Edits to a minibinder against a bacterial DUF3791 domain-containing protein

A histidine, whose ring can both stack and form hydrogen bonds, stood out on the helical face of the target, a bacterial DUF3791 domain-containing protein. Every structure and outcome here came from computation, and no binding was measured.

Target: MEADKTLLHMKFSRVVARFAEQQKIPAEKALEFFYHSETYRELNEGIADLHCRSDQYIVDELKAEYLDLNG

Starting binder: SKEEILEILDDLYNLVKSSKSFDKDLKEKIISGLSKIKKLAKNLTPEKAKIVSSKASALEKKVKSYKFSDNSKSFKLNLIVFILIFIREVKN

The 92-residue binder initially met the target mainly through its first and fourth helices. Each variant was built from, and compared with, the best design so far, called the incumbent.

1. The first variant had alanine in place of Val81 and tryptophan in place of Glu89, both on binder helix 4. Val81 had rested against target Ser13, Val16 and Ala17, while Glu89 had grazed target His9. The pair was predicted to be severely damaging and was dropped. No reliable complex emerged, so lost packing and added bulk could not be separated as causes.

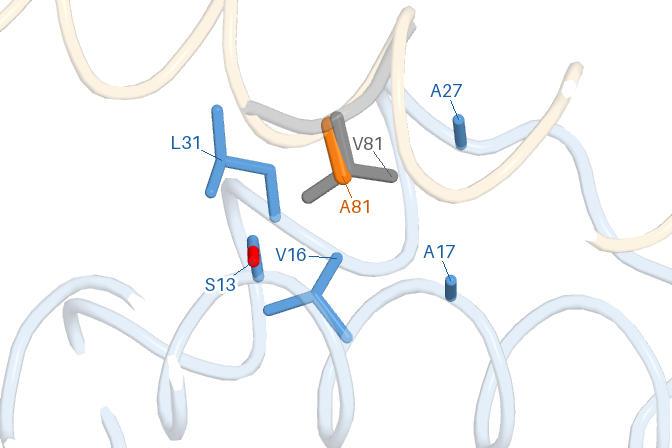
Alanine in place of binder Val81 near target Ser13, Val16 and Ala17, with the old side chain gray, the new one orange and target residues blue. In every panel, a dashed line is a polar contact in that particular model; the text follows the consensus of the predictions, so the two can differ.

2. Binder helix 1 received leucine in place of Ile8, which had leaned on target His9. The edit was predicted to be tolerated, without gain, and the incumbent stayed. Leucine, of equal size and similar chemistry, kept that contact, although binder Asp11 left target Met10.

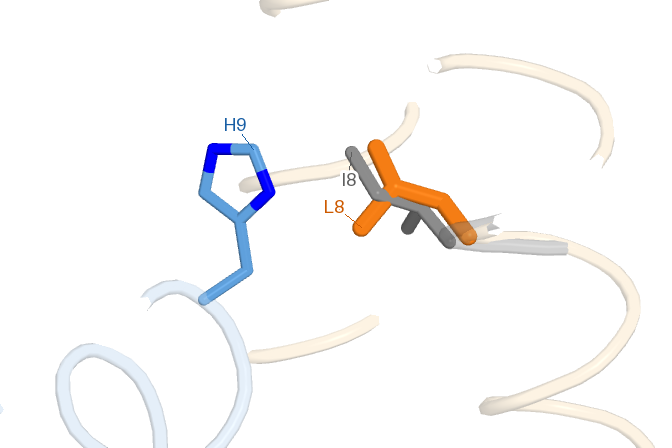
Leucine in place of binder Ile8, beside target His9.

3. Binder helix 4 took histidine in place of Leu77 and valine in place of Ile85. Leu77 had touched target Ala17 and Glu21, and Ile85 had met target Phe12, Ser13 and Leu31. Together the edits were expected to hurt badly and were discarded. The binder could not be placed with confidence; either a polar ring or a shortened side chain might have weakened its hydrophobic face.

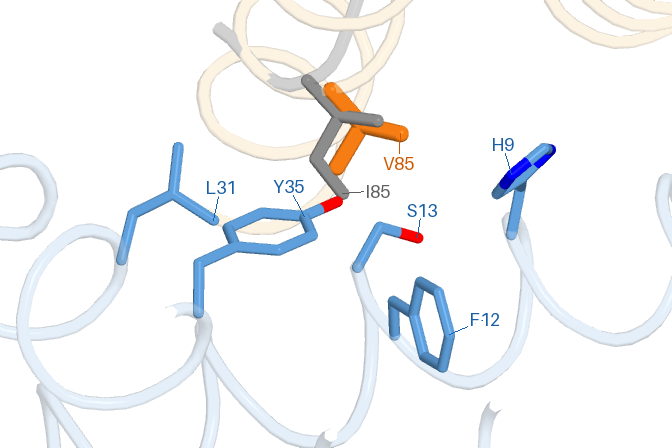
Valine in place of binder Ile85, near target Phe12, Ser13 and Leu31.

4. This variant carried asparagine in place of Glu60, on binder helix 3, and histidine in place of Glu89. Glu60 had sat near the like-charged target Glu28, and Glu89 had brushed target His9. The modelled interface improved, giving a new incumbent. Asn60 made no lasting contact, while His89 settled against His9. Relief of repulsion and the new packing were both plausible contributors.

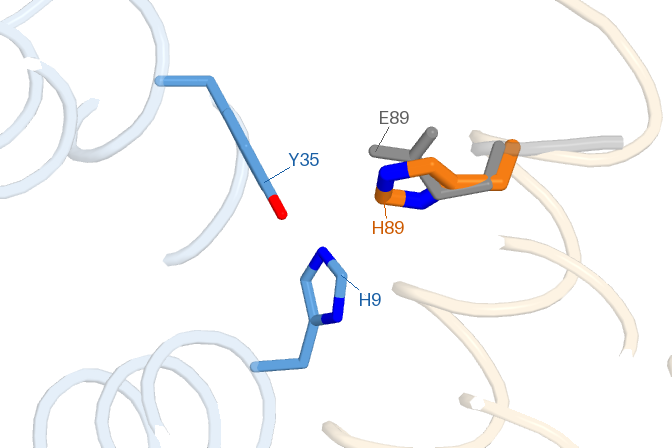
Histidine in place of binder Glu89, with target His9 and Tyr35.

5. Next came tyrosine in place of binder Glu4, which had hydrogen-bonded to target His9, and tryptophan in place of binder Phe82, which had covered target His9, Met10 and Ser13. The modelled interface deteriorated sharply, and neither edit was kept. Both new residues retained those contacts, but the backbone hydrogen bond from position 82 to Ser13 disappeared. The larger rings may have disturbed the fit, though the contacts explained little of so large a loss.

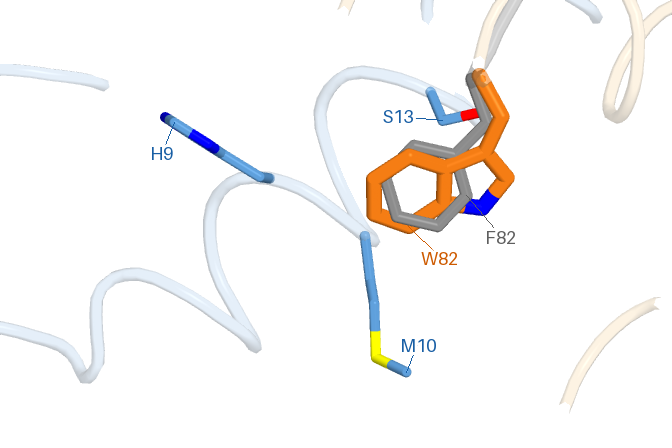
Tryptophan in place of binder Phe82, against target His9, Met10 and Ser13.

6. The edits were serine in place of Ile51, on binder helix 3, and tyrosine in place of Asn78, on helix 4. Ile51 had lacked a regular partner; Asn78 had hydrogen-bonded to target Ser13 and touched target Arg14. The pair was predicted to be advantageous and was carried forward.
Tyr78 lay against Ser13 and Arg14 without the hydrogen bonds, and Ser51 skimmed target Glu2 and Thr6. Binder Glu4 and Ile8 released target His9, while binder Lys50, Ser54 and Lys55 engaged target Glu2, Thr6 and His9, respectively. This handover from helix 1 to helix 3 may have supplied the gain.

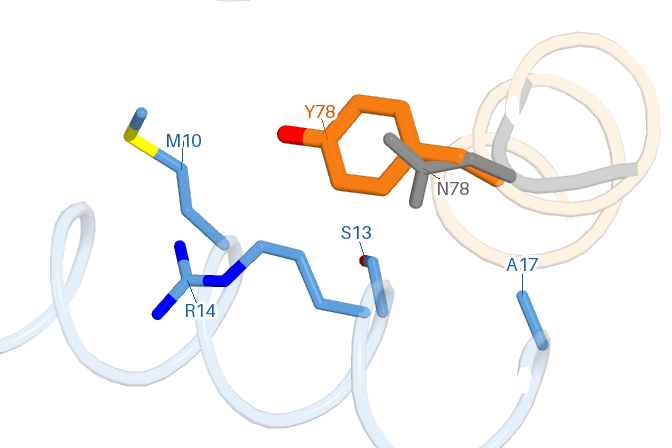
Tyrosine in place of binder Asn78, near target Ser13 and Arg14.

7. The binder received glutamate in place of Lys62, on helix 3, and arginine in place of Lys91, on helix 4. Neither lysine had held the target. The combination was expected to hurt and was set aside. The new residues also found no partners, but the binder moved, regaining its helix 1 contacts with target His9 and losing the new helix 3 contacts. The effect was apparently indirect.

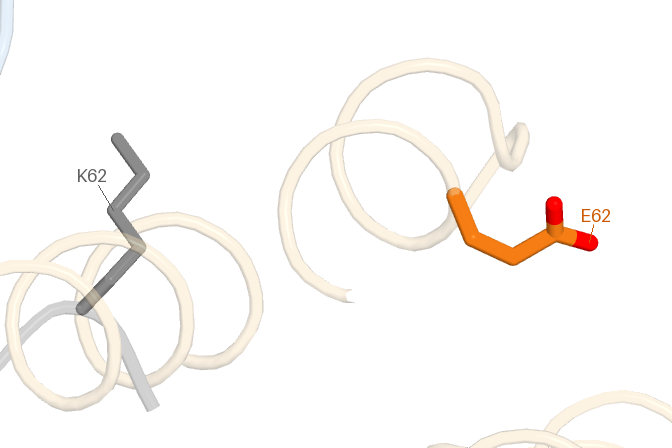
Glutamate in place of binder Lys62, with the old binder laid onto the new pose and no target residue close enough to draw.

8. This variant had serine in place of binder Lys55, which had hydrogen-bonded to target His9, and threonine in place of binder Ile85, which had touched target His9, Phe12 and Leu31. The prediction was heavy damage, so the incumbent stood. The binder shifted, Ser55 lost contact, and Thr85 only grazed its neighbors. Shorter polar side chains probably lacked the reach, and at position 85 the hydrophobic surface, that these sites needed.

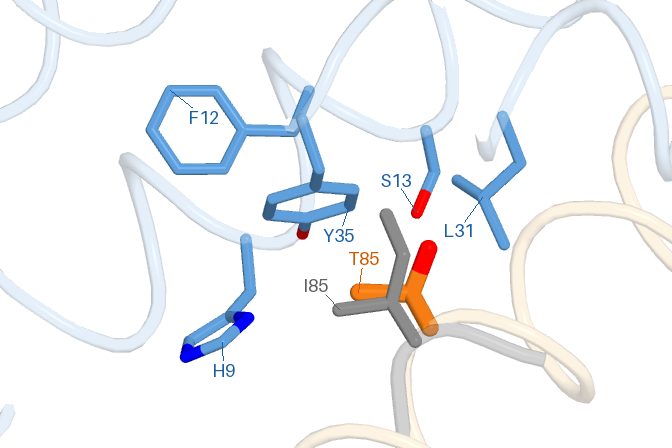
Threonine in place of binder Ile85, near target His9, Phe12 and Leu31.

9. A binder loop took proline in place of Thr45, which had made no consistent target contact. The edit was expected to help and was adopted. Pro45 also stayed clear, but binder Tyr13 and Lys17 gained a hydrogen bond and a salt bridge, respectively, to target Glu28, and binder Glu47 reached target Met1. Binder Lys50 left target Glu2, and Phe82 left target His9. Proline restricts the backbone and may have steadied the start of helix 3.

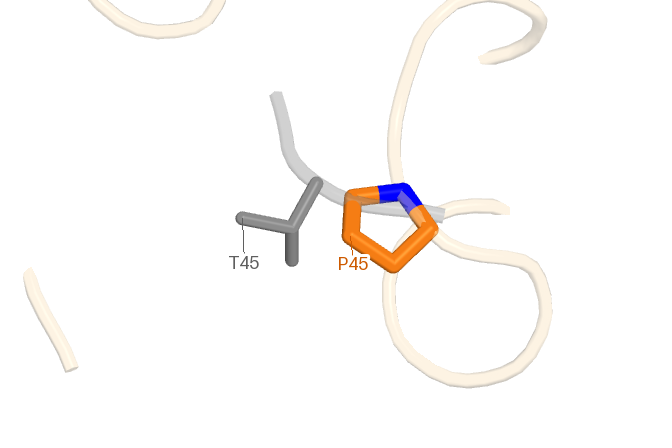
Proline in place of binder Thr45, with no target residue near enough to draw.

10. The edits were phenylalanine in place of Glu47, on binder helix 3, and tyrosine in place of binder Val81. Glu47 had touched target Met1 and hydrogen-bonded to the backbone of target Glu2, despite their like charges; Val81 had met target Ser13, Val16 and Ala17. The pair was predicted to be very damaging and was rejected. No dependable complex formed. Crowding at position 81 or the lost hydrogen bond could have contributed.

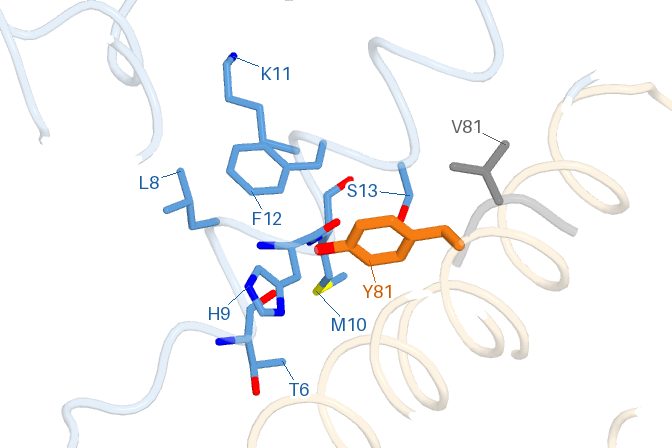
Tyrosine in place of binder Val81, with the variant laid onto the earlier design's pose near target His9, Phe12 and Ser13.

11. Here the binder had glutamine in place of Tyr78, which had lain against target Ser13 and Arg14. The modelled interface held level, and tyrosine stayed. Gln78 touched target Arg14 and Ala17, while binder Ser74 lost its hydrogen bond to target Glu21. An aromatic ring therefore seemed unnecessary here.

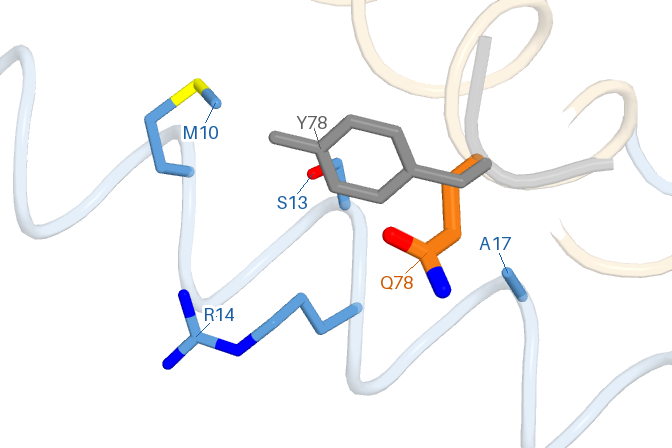
Glutamine in place of binder Tyr78, near target Ser13, Arg14 and Ala17.

12. The sole edit was leucine in place of binder Val81, the neighbor of target Ser13, Val16 and Ala17. It was predicted to be tolerated but did not displace the incumbent. Leucine kept those partners and extended to target Ala27 and Leu31. The patch apparently had room for a larger aliphatic group without rewarding it.

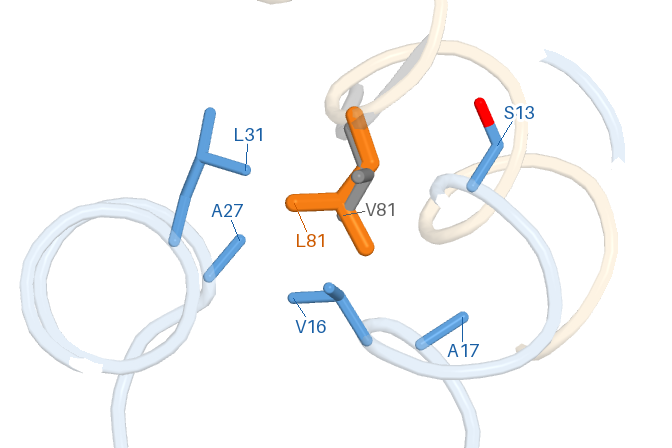
Leucine in place of binder Val81, among target Ser13, Val16, Ala17, Ala27 and Leu31.

13. This variant had methionine in place of binder Glu47, the partner of target Met1 and the Glu2 backbone. The modelled interface deteriorated, and glutamate was retained. Met47 made no stable contact, and binder Tyr13 and Lys17 released target Glu28. Glutamate's hydrogen bond and packing probably outweighed its repulsion from Glu2.

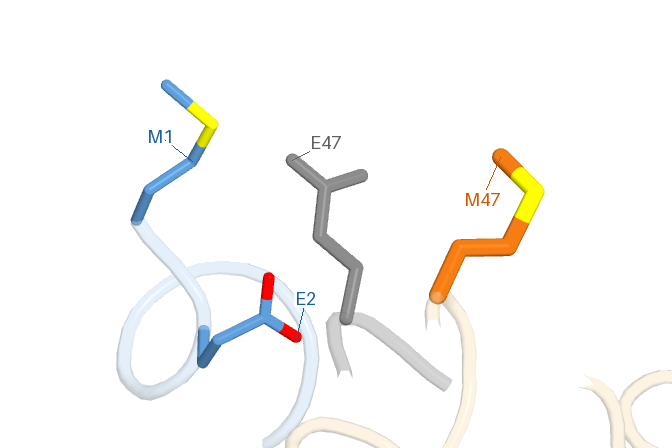
Methionine in place of binder Glu47, with target Met1 and Glu2.

14. The binder took glycine in place of Ser51, which had skimmed target Asp4 and Thr6, and methionine in place of Leu77, which had touched target Ala17, Glu21 and Ala27. These edits were expected to hurt and were not kept. Gly51 remained marginal and Met77 added target Ala20, but the bonds to target Glu28 and the contact with target Met1 vanished. Glycine may have loosened helix 3, although its effect was not isolated.

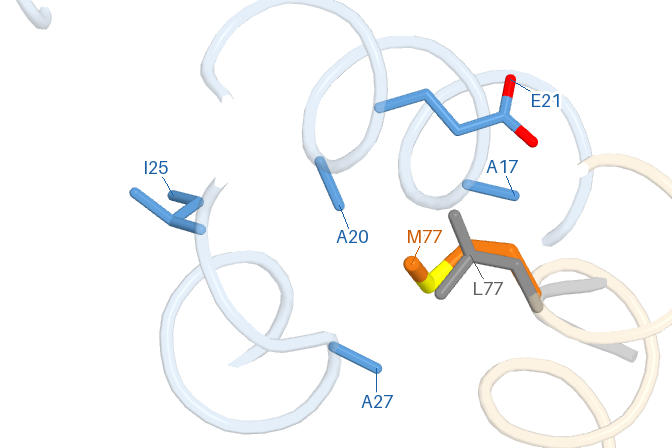
Methionine in place of binder Leu77, near target Ala17, Ala20, Glu21 and Ala27.

15. Next were methionine in place of Lys17, on binder helix 1, and glutamine in place of binder Glu47. Lys17 had formed the salt bridge to target Glu28, and Glu47 had held target Met1 and Glu2. The pair was predicted to be damaging and was dropped. Neither replacement kept its contacts, and binder Tyr13 also left Glu28. Methionine cannot pair with a carboxylate, and even the similarly shaped glutamine did not stand in for glutamate in this variant.

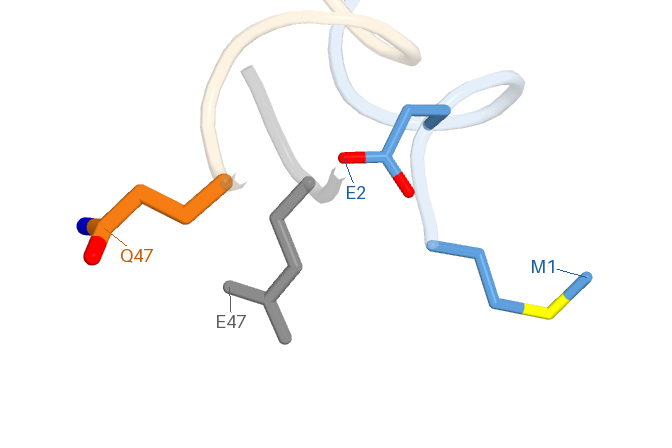
Glutamine in place of binder Glu47, with target Met1 and Glu2.

16. Binder helix 3 received tryptophan in place of Glu47, which had engaged target Met1 and Glu2, and arginine in place of Ala58, which had grazed target Thr6 and Met10. The modelled interface deteriorated greatly, leaving the incumbent unchanged. Trp47 touched Glu2 without the hydrogen bond, Arg58 pressed against Thr6 and Met10, and the bonds to target Glu28 were lost. The added bulk may have spoiled the fit elsewhere.

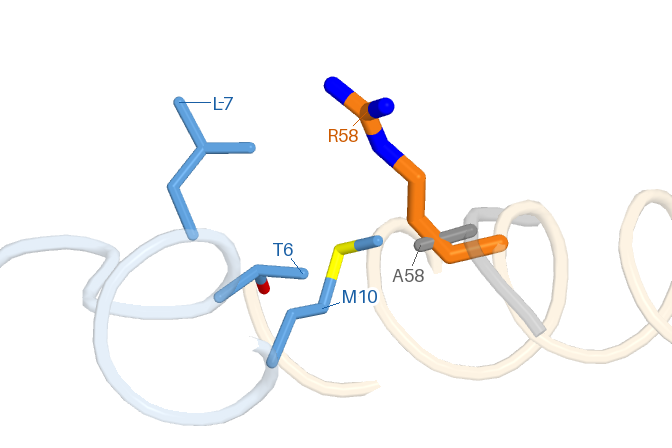
Arginine in place of binder Ala58, near target Thr6, Leu7 and Met10.

17. Binder helix 4 took alanine in place of Ser74, which had hydrogen-bonded to target Glu21, and isoleucine in place of Leu77, which had touched target Ala17, Glu21 and Ala27. The pair was predicted to be neutral and was not adopted. Ala74 only brushed Glu21, and Ile77 gave up Ala27, which binder Ile80 picked up. The serine's hydrogen bond appeared dispensable in this setting.

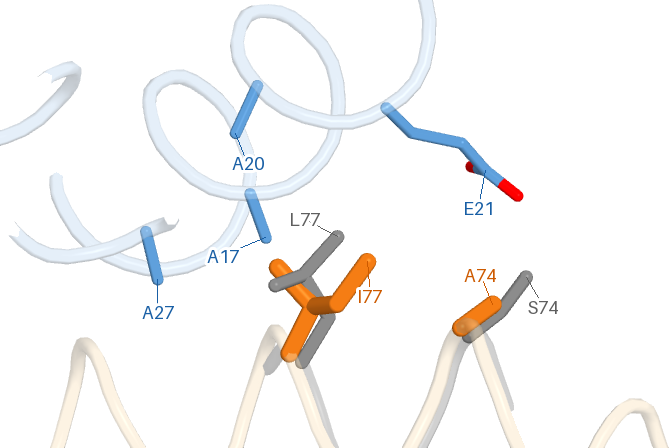
Isoleucine in place of binder Leu77 and alanine in place of Ser74, near target Ala17, Ala20, Glu21 and Ala27.

The best design was variant 9, carrying Pro45, Ser51, Asn60, Tyr78 and His89. Its interface was confidently modelled and predicted to be far better than the starting one.

Final binder: SKEEILEILDDLYNLVKSSKSFDKDLKEKIISGLSKIKKLAKNLPPEKAKSVSSKASALNKKVKSYKFSDNSKSFKLYLIVFILIFIRHVKN

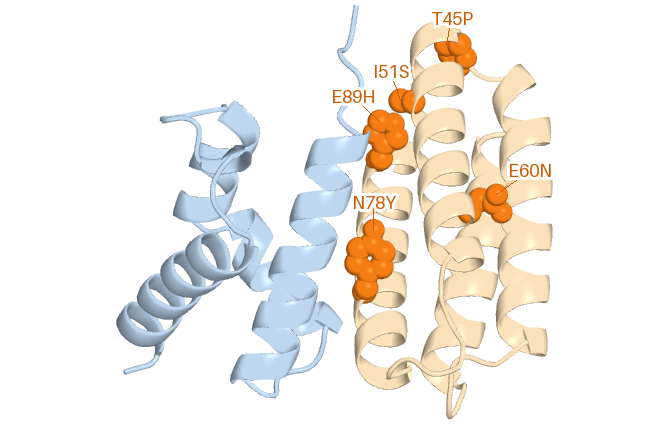
The final complex, with the target pale blue, the binder pale orange and side chains that differ from the start as orange spheres.

The predictions favored a hydrophobic face on binder helix 4: leucine or isoleucine at 77 against target Ala17, valine or leucine at 81 against target Val16, Phe82 against target Met10 and Ser13, and Ile85 against target Phe12 and Leu31. Binder Leu84 and Arg88 extended this face to target Leu31 and Tyr35, and position 78 accepted tyrosine or glutamine beside target Arg14.

Around that core, they favored polar partners: binder Glu47 for the target's N-terminus, Ser54 for target Asp4 and Thr6, Lys55 for target His9, and Tyr13 and Lys17 for target Glu28. Proline suited the binder loop at 45.

The clearest edit to avoid was replacing binder Glu47. On evidence from paired edits only, the predictions also argued against an acid at binder position 60, shrinking Val81 or Ile85, shortening Lys55, and adding much bulk at 58, 81 or 82.